# Reshaping a nanobody interface against a RelE/ParE family toxin

The target was a type II toxin-antitoxin system RelE/ParE family toxin from Rhodospirillales.

Target sequence: MKRPLPLLITETAQNDLADIWAFIAEDNHDAASRLIHEIGERFDPLCQNPEMGPKRDGLSPGLRVCIHRNYAIYYRIIPSGLVILRVLHGARDNTAQFDPK

Starting nanobody, numbered sequentially along the chain: QVQLVESGGGLVQAGGSLRLSCAASGYSIDELNIGWFRQAPGKEREGVAAMINGGRLLLYADSVKGRFTISRDKGKNTVYLQMDSLKPEDTATYYCAALGYVGGKFSETQWGQGTQVTVSS

A model of the two together, with the target as the first chain:
Amino acid sequence: MKRPLPLLITETAQNDLADIWAFIAEDNHDAASRLIHEIGERFDPLCQNPEMGPKRDGLSPGLRVCIHRNYAIYYRIIPSGLVILRVLHGARDNTAQFDPK
Amino acid sequence: QVQLVESGGGLVQAGGSLRLSCAASGYSIDELNIGWFRQAPGKEREGVAAMINGGRLLLYADSVKGRFTISRDKGKNTVYLQMDSLKPEDTATYYCAALGYVGGKFSETQWGQGTQVTVSS
């Protein structure tokens, strides 16, 4: 029986979500709010099954990703829980969003 | 059906503070996604701050980060927007909104009637 990991959301990830919300809300605030709500709901399955997202060690050691629509939820498993690091549109160049190796 | 009533607007000098209130009825604020929006004359309505997923996510527009804080009081079923370090550019009608998720189901956004905030230089 698996216990869900505690969820940690970084300030940077919250800023990512705020930027997504504000960008879409210029044209459709209902769609923006629904998307952010849905992204937030994806965090619960990740906490229950942290290894479900594929590794992206090439971007940063220990990094994993979960996709929702066209948005990538980047996260890491740490001793204290599951940390949501970034939420980015999949078409963006994400190399610079994570520290250079 | 949710009903939202904004209050706390007014006239304030630049650098001052105001606290806006959004009293909800019909649903617990724990069942709602609540946002603050603003609209200045001649501009489109823009998102300011939001409380999503029962407060797990607190979102702020870049223009208000570090100056505005969204919060809640469950006992009063009320969401607040504390606005500090106000600038003339913050002048607008501020709206509280129930954002597309009411009682565990998606719905169209439901708006309050708005409260005026005017920041003089």

All structures and binding outcomes here were predicted by a model, and none was measured in an experiment.

## CDR2 and CDR3 against the target helices

The first mutant combined L58Q in CDR2 with L99M in CDR3. Binder L58 had only grazed target Q14, while L99 lay against target S33. The modelled interaction got stronger, and this mutant became the incumbent, the design to beat. Q58 hydrogen-bonded through its backbone to target Q14, and M99 reached target W21 as well as S33. Methionine's longer, flexible chain may have helped, though either substitution could have been responsible.

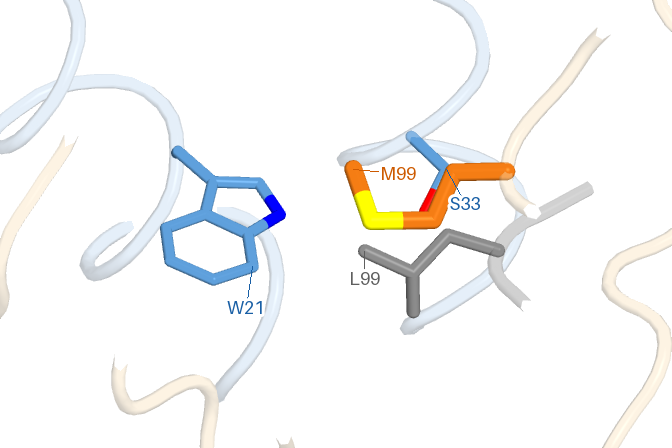
L99M beside target W21 and S33, with the old side chain gray, the new one orange and target residues blue. Dashes in these pictures mark polar contacts in a single prediction; only those that persist from model to model count as bonds in the text.

Next came N33I in CDR1, L57A and T109I. Binder N33 had hydrogen-bonded to target H37, T109 had done so to target D30, and L57 had packed against target I9, Q14, L17 and F43. The mutant came out far behind in the prediction. The nanobody docked differently, with both isoleucines on target W21 and A57 just brushing target N15. Removing two polar side chains and most of a hydrophobic one probably undermined the original pose.

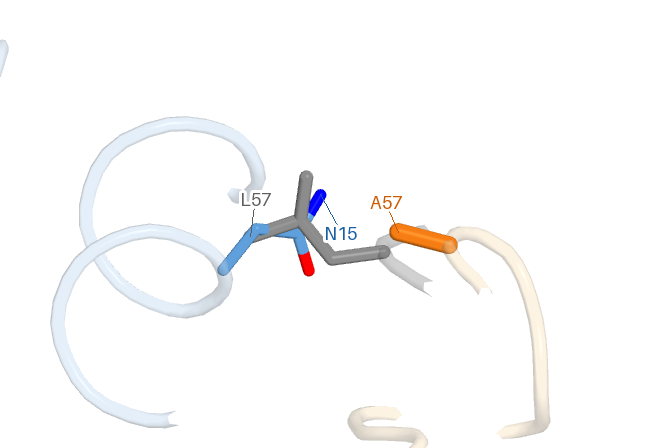
L57A near target N15, with the old binder laid onto the new pose.

Q58L and T109D altered the binder residues that hydrogen-bonded to target Q14 and D30, respectively. The modelled interaction became much weaker. L58 scarcely reached Q14, and D109 sat against D30 without the former hydrogen bonds. In this arrangement, the two negative charges probably repelled each other.

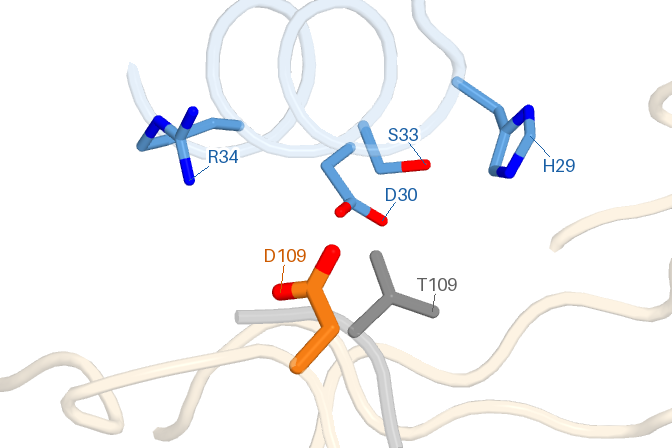
T109D among target H29, D30, S33 and R34.

R56N was paired with T109Y. Binder R56 had rested on target L7 and formed a salt bridge with target D44, while T109 bonded to target D30. This mutant fell far behind in the prediction. No reliable pose emerged, so the contacts could not explain why.

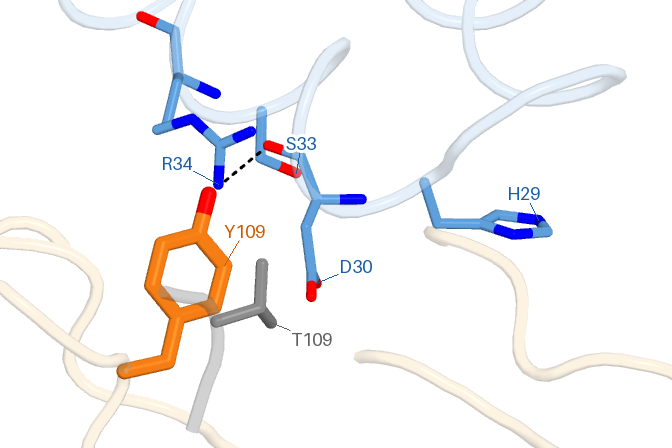
T109Y with target H29, D30, S33 and R34.

Within CDR3, F106N and T109I replaced a ring lying across target D30, S33 and R34 and the threonine bonded to D30. The modelled interaction weakened. N106 made hydrogen bonds to target H37 and E38, while I109 merely leaned on target H29 and D30. The new bonds apparently did not make up for the lost aromatic packing and the lost bonds to D30.

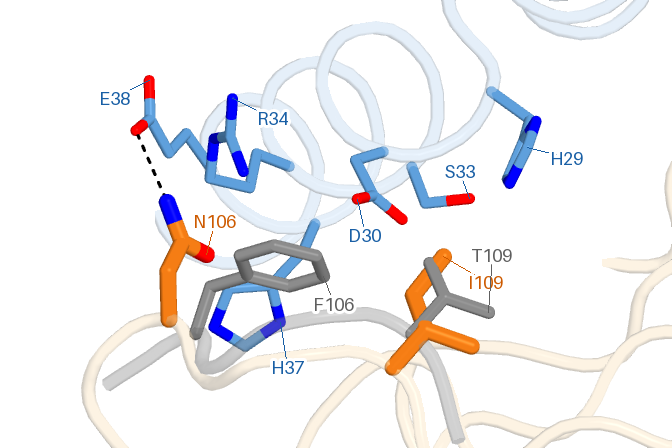
F106N and T109I along target H29, D30, S33, R34, H37 and E38.

## Binder side chains around target H37

N33Y and F106R changed the binder's hydrogen-bond partner for target H37 and its ring over target D30, S33 and R34. The prediction put this mutant far behind the incumbent. The model could not place it with confidence. Tyrosine may have been too bulky, or arginine repelled by target R34, but neither guess could be checked.

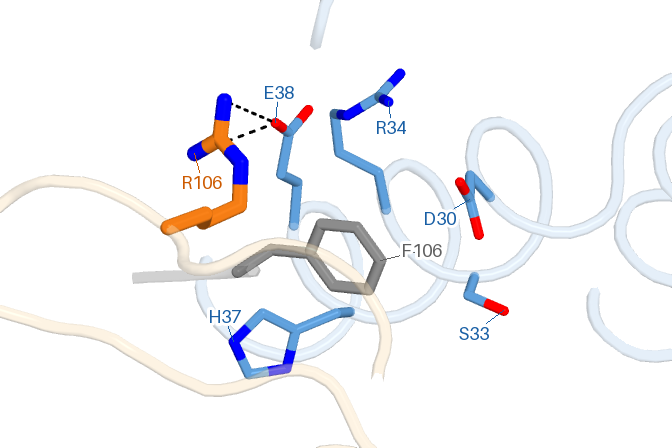
F106R near target D30, S33, R34, H37 and E38.

N33D and M99E introduced two acids, where binder N33 had bonded to target H37 and M99 had touched target W21 and S33. The modelled interaction was essentially unchanged, so the incumbent stayed. D33, almost the same shape as asparagine, kept a hydrogen bond to H37. E99 formed a salt bridge with target R34 but also approached target D30, and attraction and repulsion may have roughly cancelled.

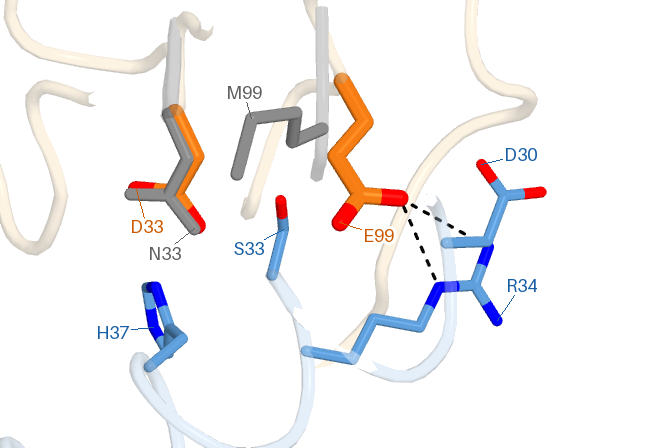
M99E and N33D by target D30, S33, R34 and H37, with the old binder laid onto the new pose.

In CDR2, I52F was tried with Q58L. Binder I52 had touched only target I36, and the backbone of Q58 bonded to target Q14. This mutant came out ahead in the prediction and took over as the incumbent. F52 spread across target S33, I36 and H37, and this time L58 kept the backbone bond, which does not require a glutamine side chain. The ring's broader coverage of the helix was the likelier source of the gain.

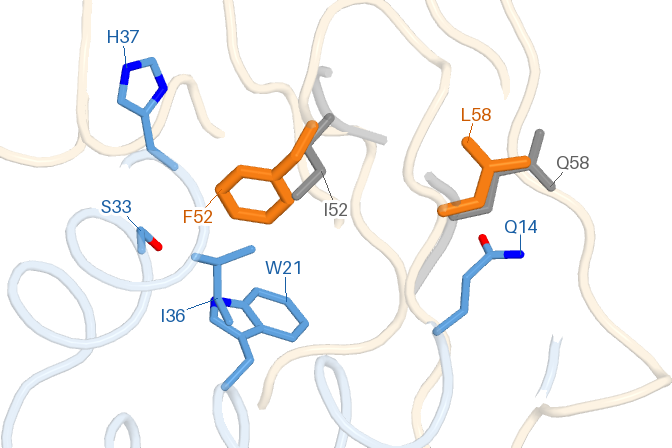
I52F and Q58L with target Q14, W21, S33, I36 and H37.

N33Q, L57T and L59V followed. Binder N33 had bonded to target H37, L57 had touched target I9 and L17, and L59 had nestled among target Q14, L17, A18, W21 and I36. The modelled interaction got far weaker. With no dependable pose, the cause stayed uncertain, although shortening both leucines could have left the hydrophobic patch poorly filled.

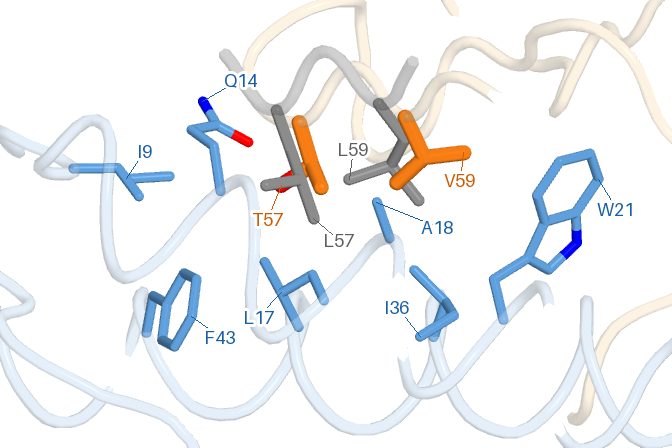
L59V and L57T facing target I9, Q14, L17, A18, W21, I36 and F43.

F52L and T109L put leucines in place of the ring on target S33, I36 and H37 and the threonine bonded to target D30. The mutant finished well behind in the prediction. L52 retained only the I36 contact, and L109 touched target H29 and D30 without hydrogen bonds. Binder L58 also lost its bond to target Q14. Reduced packing and lost polar contacts probably both mattered.

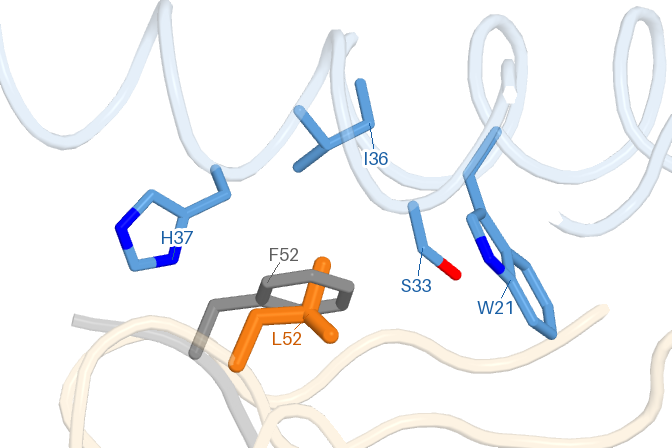
F52L opposite target W21, S33, I36 and H37.

## The strand edge and the CDR3 flank

R56D was combined with F106W. Binder R56 had contacted target L7 and paired with target D44, while F106 lay on target D30 and R34. The modelled interaction was weaker. W106 covered target S33, R34 and H37, but D56 hardly touched target I9. A short acid offered neither the salt bridge nor much packing, which may have outweighed anything the larger ring contributed.

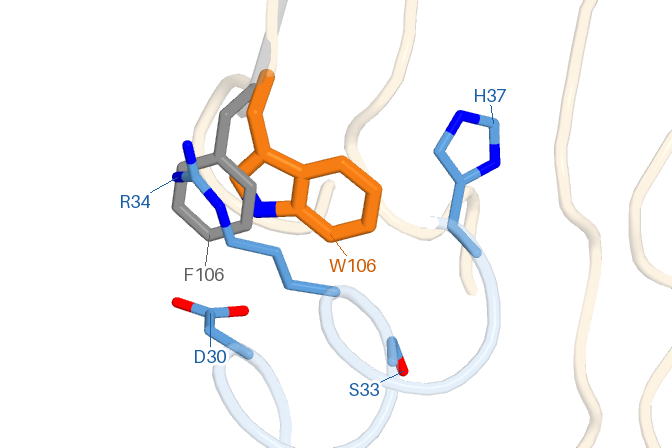
F106W against target D30, S33, R34 and H37.

Another mutant carried R56L, G100A and T109D. Binder R56 had engaged target L7 and D44, G100 had skimmed target S33, and T109 had bonded to target D30. The modelled interaction strengthened, making this the new incumbent. L56 packed against both L7 and I9 on the target's strand, suggesting that hydrophobic contact could stand in for the salt bridge. A100 made no consistent contact. D109 now hydrogen-bonded to target H29 instead of pressing against D30, which may explain why aspartate was tolerated here. No substitution could be credited alone.

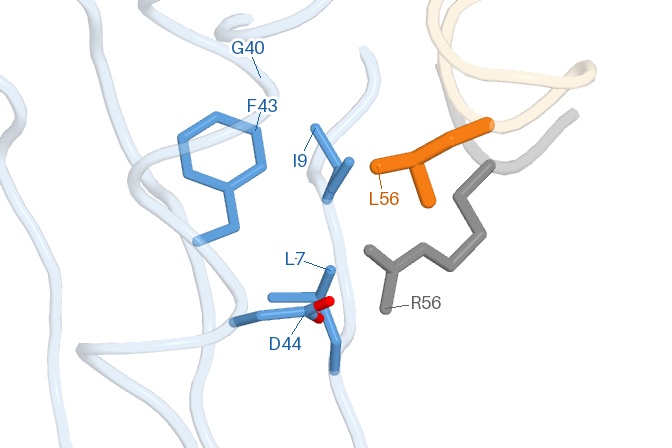
R56L near target L7, I9, G40, F43 and D44.

## The aromatic and leucine contacts

F52I and Y101L removed two binder rings. F52 by now touched target W21, S33, I36 and H37, and Y101 rested on H37. In the prediction, the mutant trailed by a wide margin. I52 kept only I36 and H37, and L101 made little contact with H37. The branched side chains seemed unable to cover the helix as the flat rings had.

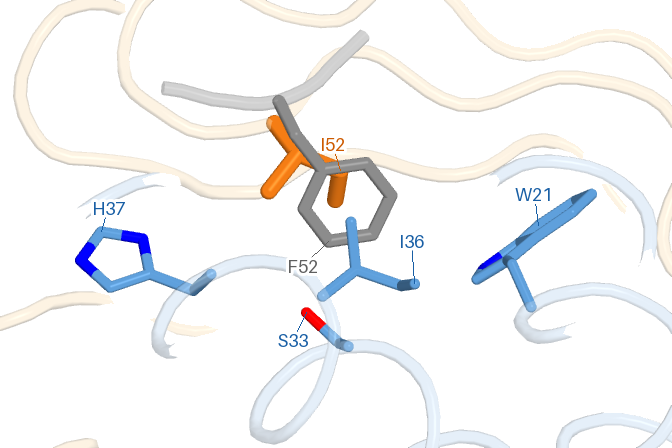
F52I beside target W21, S33, I36 and H37.

L59W and F106E changed the leucine seated among target L17, A18, W21 and I36 and the ring on target R34 and H37. The modelled interaction weakened sharply. No trustworthy pose was found, leaving the reason open, though tryptophan may simply have been too large for the leucine's site.

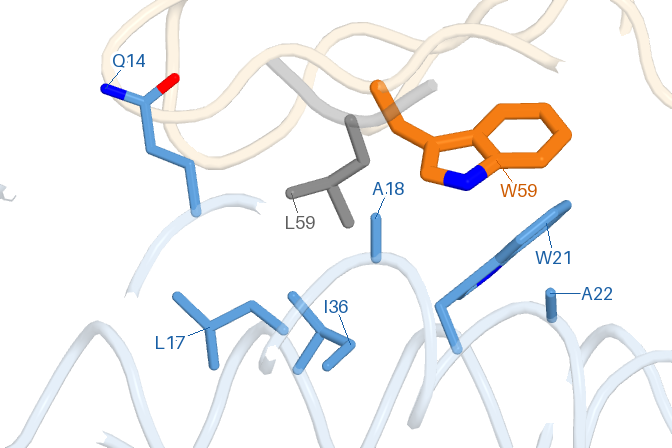
L59W among target Q14, L17, A18, W21, A22 and I36.

L57N and Y101F came next, at binder residues touching target L17 and H37, respectively. This pair landed far behind in the prediction. The nanobody adopted another pose, with N57 bonded to target Q14 and F101 over on target I9 and F43. A polar residue on the hydrophobic patch may have dislodged it, but the missing tyrosine hydroxyl could not be ruled out.

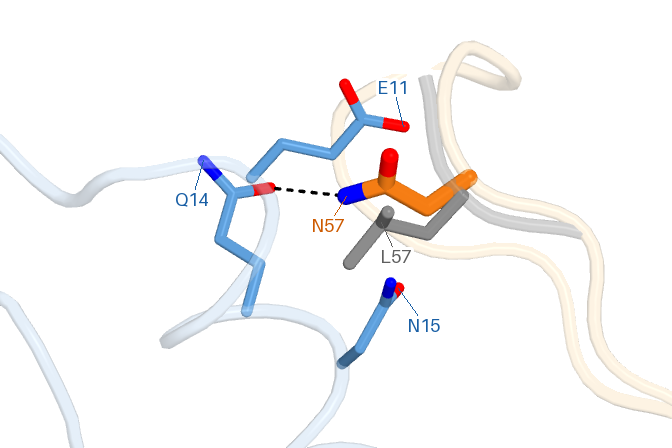
L57N near target E11, Q14 and N15, with the old binder laid onto the new pose.

F52I and M99L restored two starting residues. Binder F52 had spanned target W21, S33, I36 and H37, while M99 had settled against target D30 and R34. The modelled interaction got weaker. I52 again lost W21 and S33, and L99 only brushed target D30, S33 and R34. Both replacements appeared to fit more loosely.

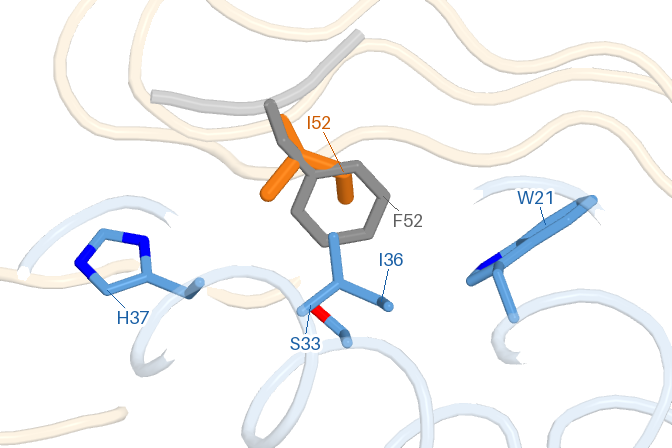
F52I with target W21, S33, I36 and H37.

L58D and L59E placed acids where binder L58 had made a backbone bond to target Q14 and L59 had packed on target L17, A18, W21 and I36. The mutant came out far behind in the prediction. It had no convincing pose to inspect, but burying a charge in that hydrophobic patch would be expected to be costly.

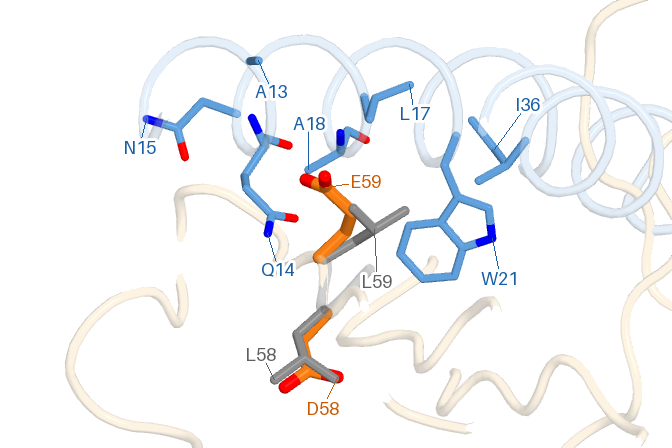
L59E and L58D near target A13, Q14, N15, L17, A18, W21 and I36, with the mutant laid onto the earlier design's pose.

## The interface as a whole

The best design carried I52F, R56L, L99M, G100A and T109D, with position 58 back at leucine. It came out far ahead of the start in the prediction, and its interface was modelled with confidence.

Final sequence: QVQLVESGGGLVQAGGSLRLSCAASGYSIDELNIGWFRQAPGKEREGVAAMFNGGLLLLYADSVKGRFTISRDKGKNTVYLQMDSLKPEDTATYYCAAMAYVGGKFSEDQWGQGTQVTVSS

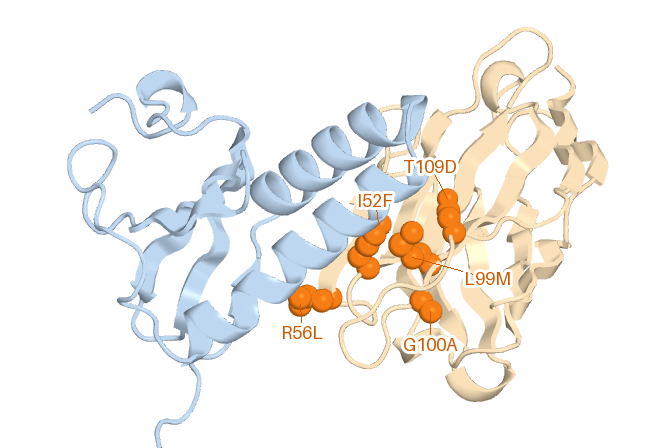
The whole final complex, with the target pale blue, the binder pale orange and side chains that differ from the start as orange spheres.

The predictions favored hydrophobic CDR2 side chains on the target's strand and helices: binder L56 on target L7 and I9, L57 on L17, and L59 among L17, A18, W21 and I36. They also favored phenylalanine at binder position 52, spanning target W21 to H37. Binder Y101 and F106 added rings against target H37, M99 lay on target D30 and R34, and framework F37 and W111 covered target H29.

The favored polar contacts came from a small side chain at binder 33, asparagine or aspartate, bonding to target H37, and from binder N53 bonding to target H37 and E41. Binder 109 suited a hydrogen-bonding residue, either threonine facing target D30 or aspartate when it could reach H29.

Predicted binding suffered in mutants that shrank or polarized binder L57, resized or charged L59, gave up the ring at 52, made 109 hydrophobic, or pressed an acid at 109 against target D30. Because substitutions always came in groups, these were recurring patterns rather than isolated effects.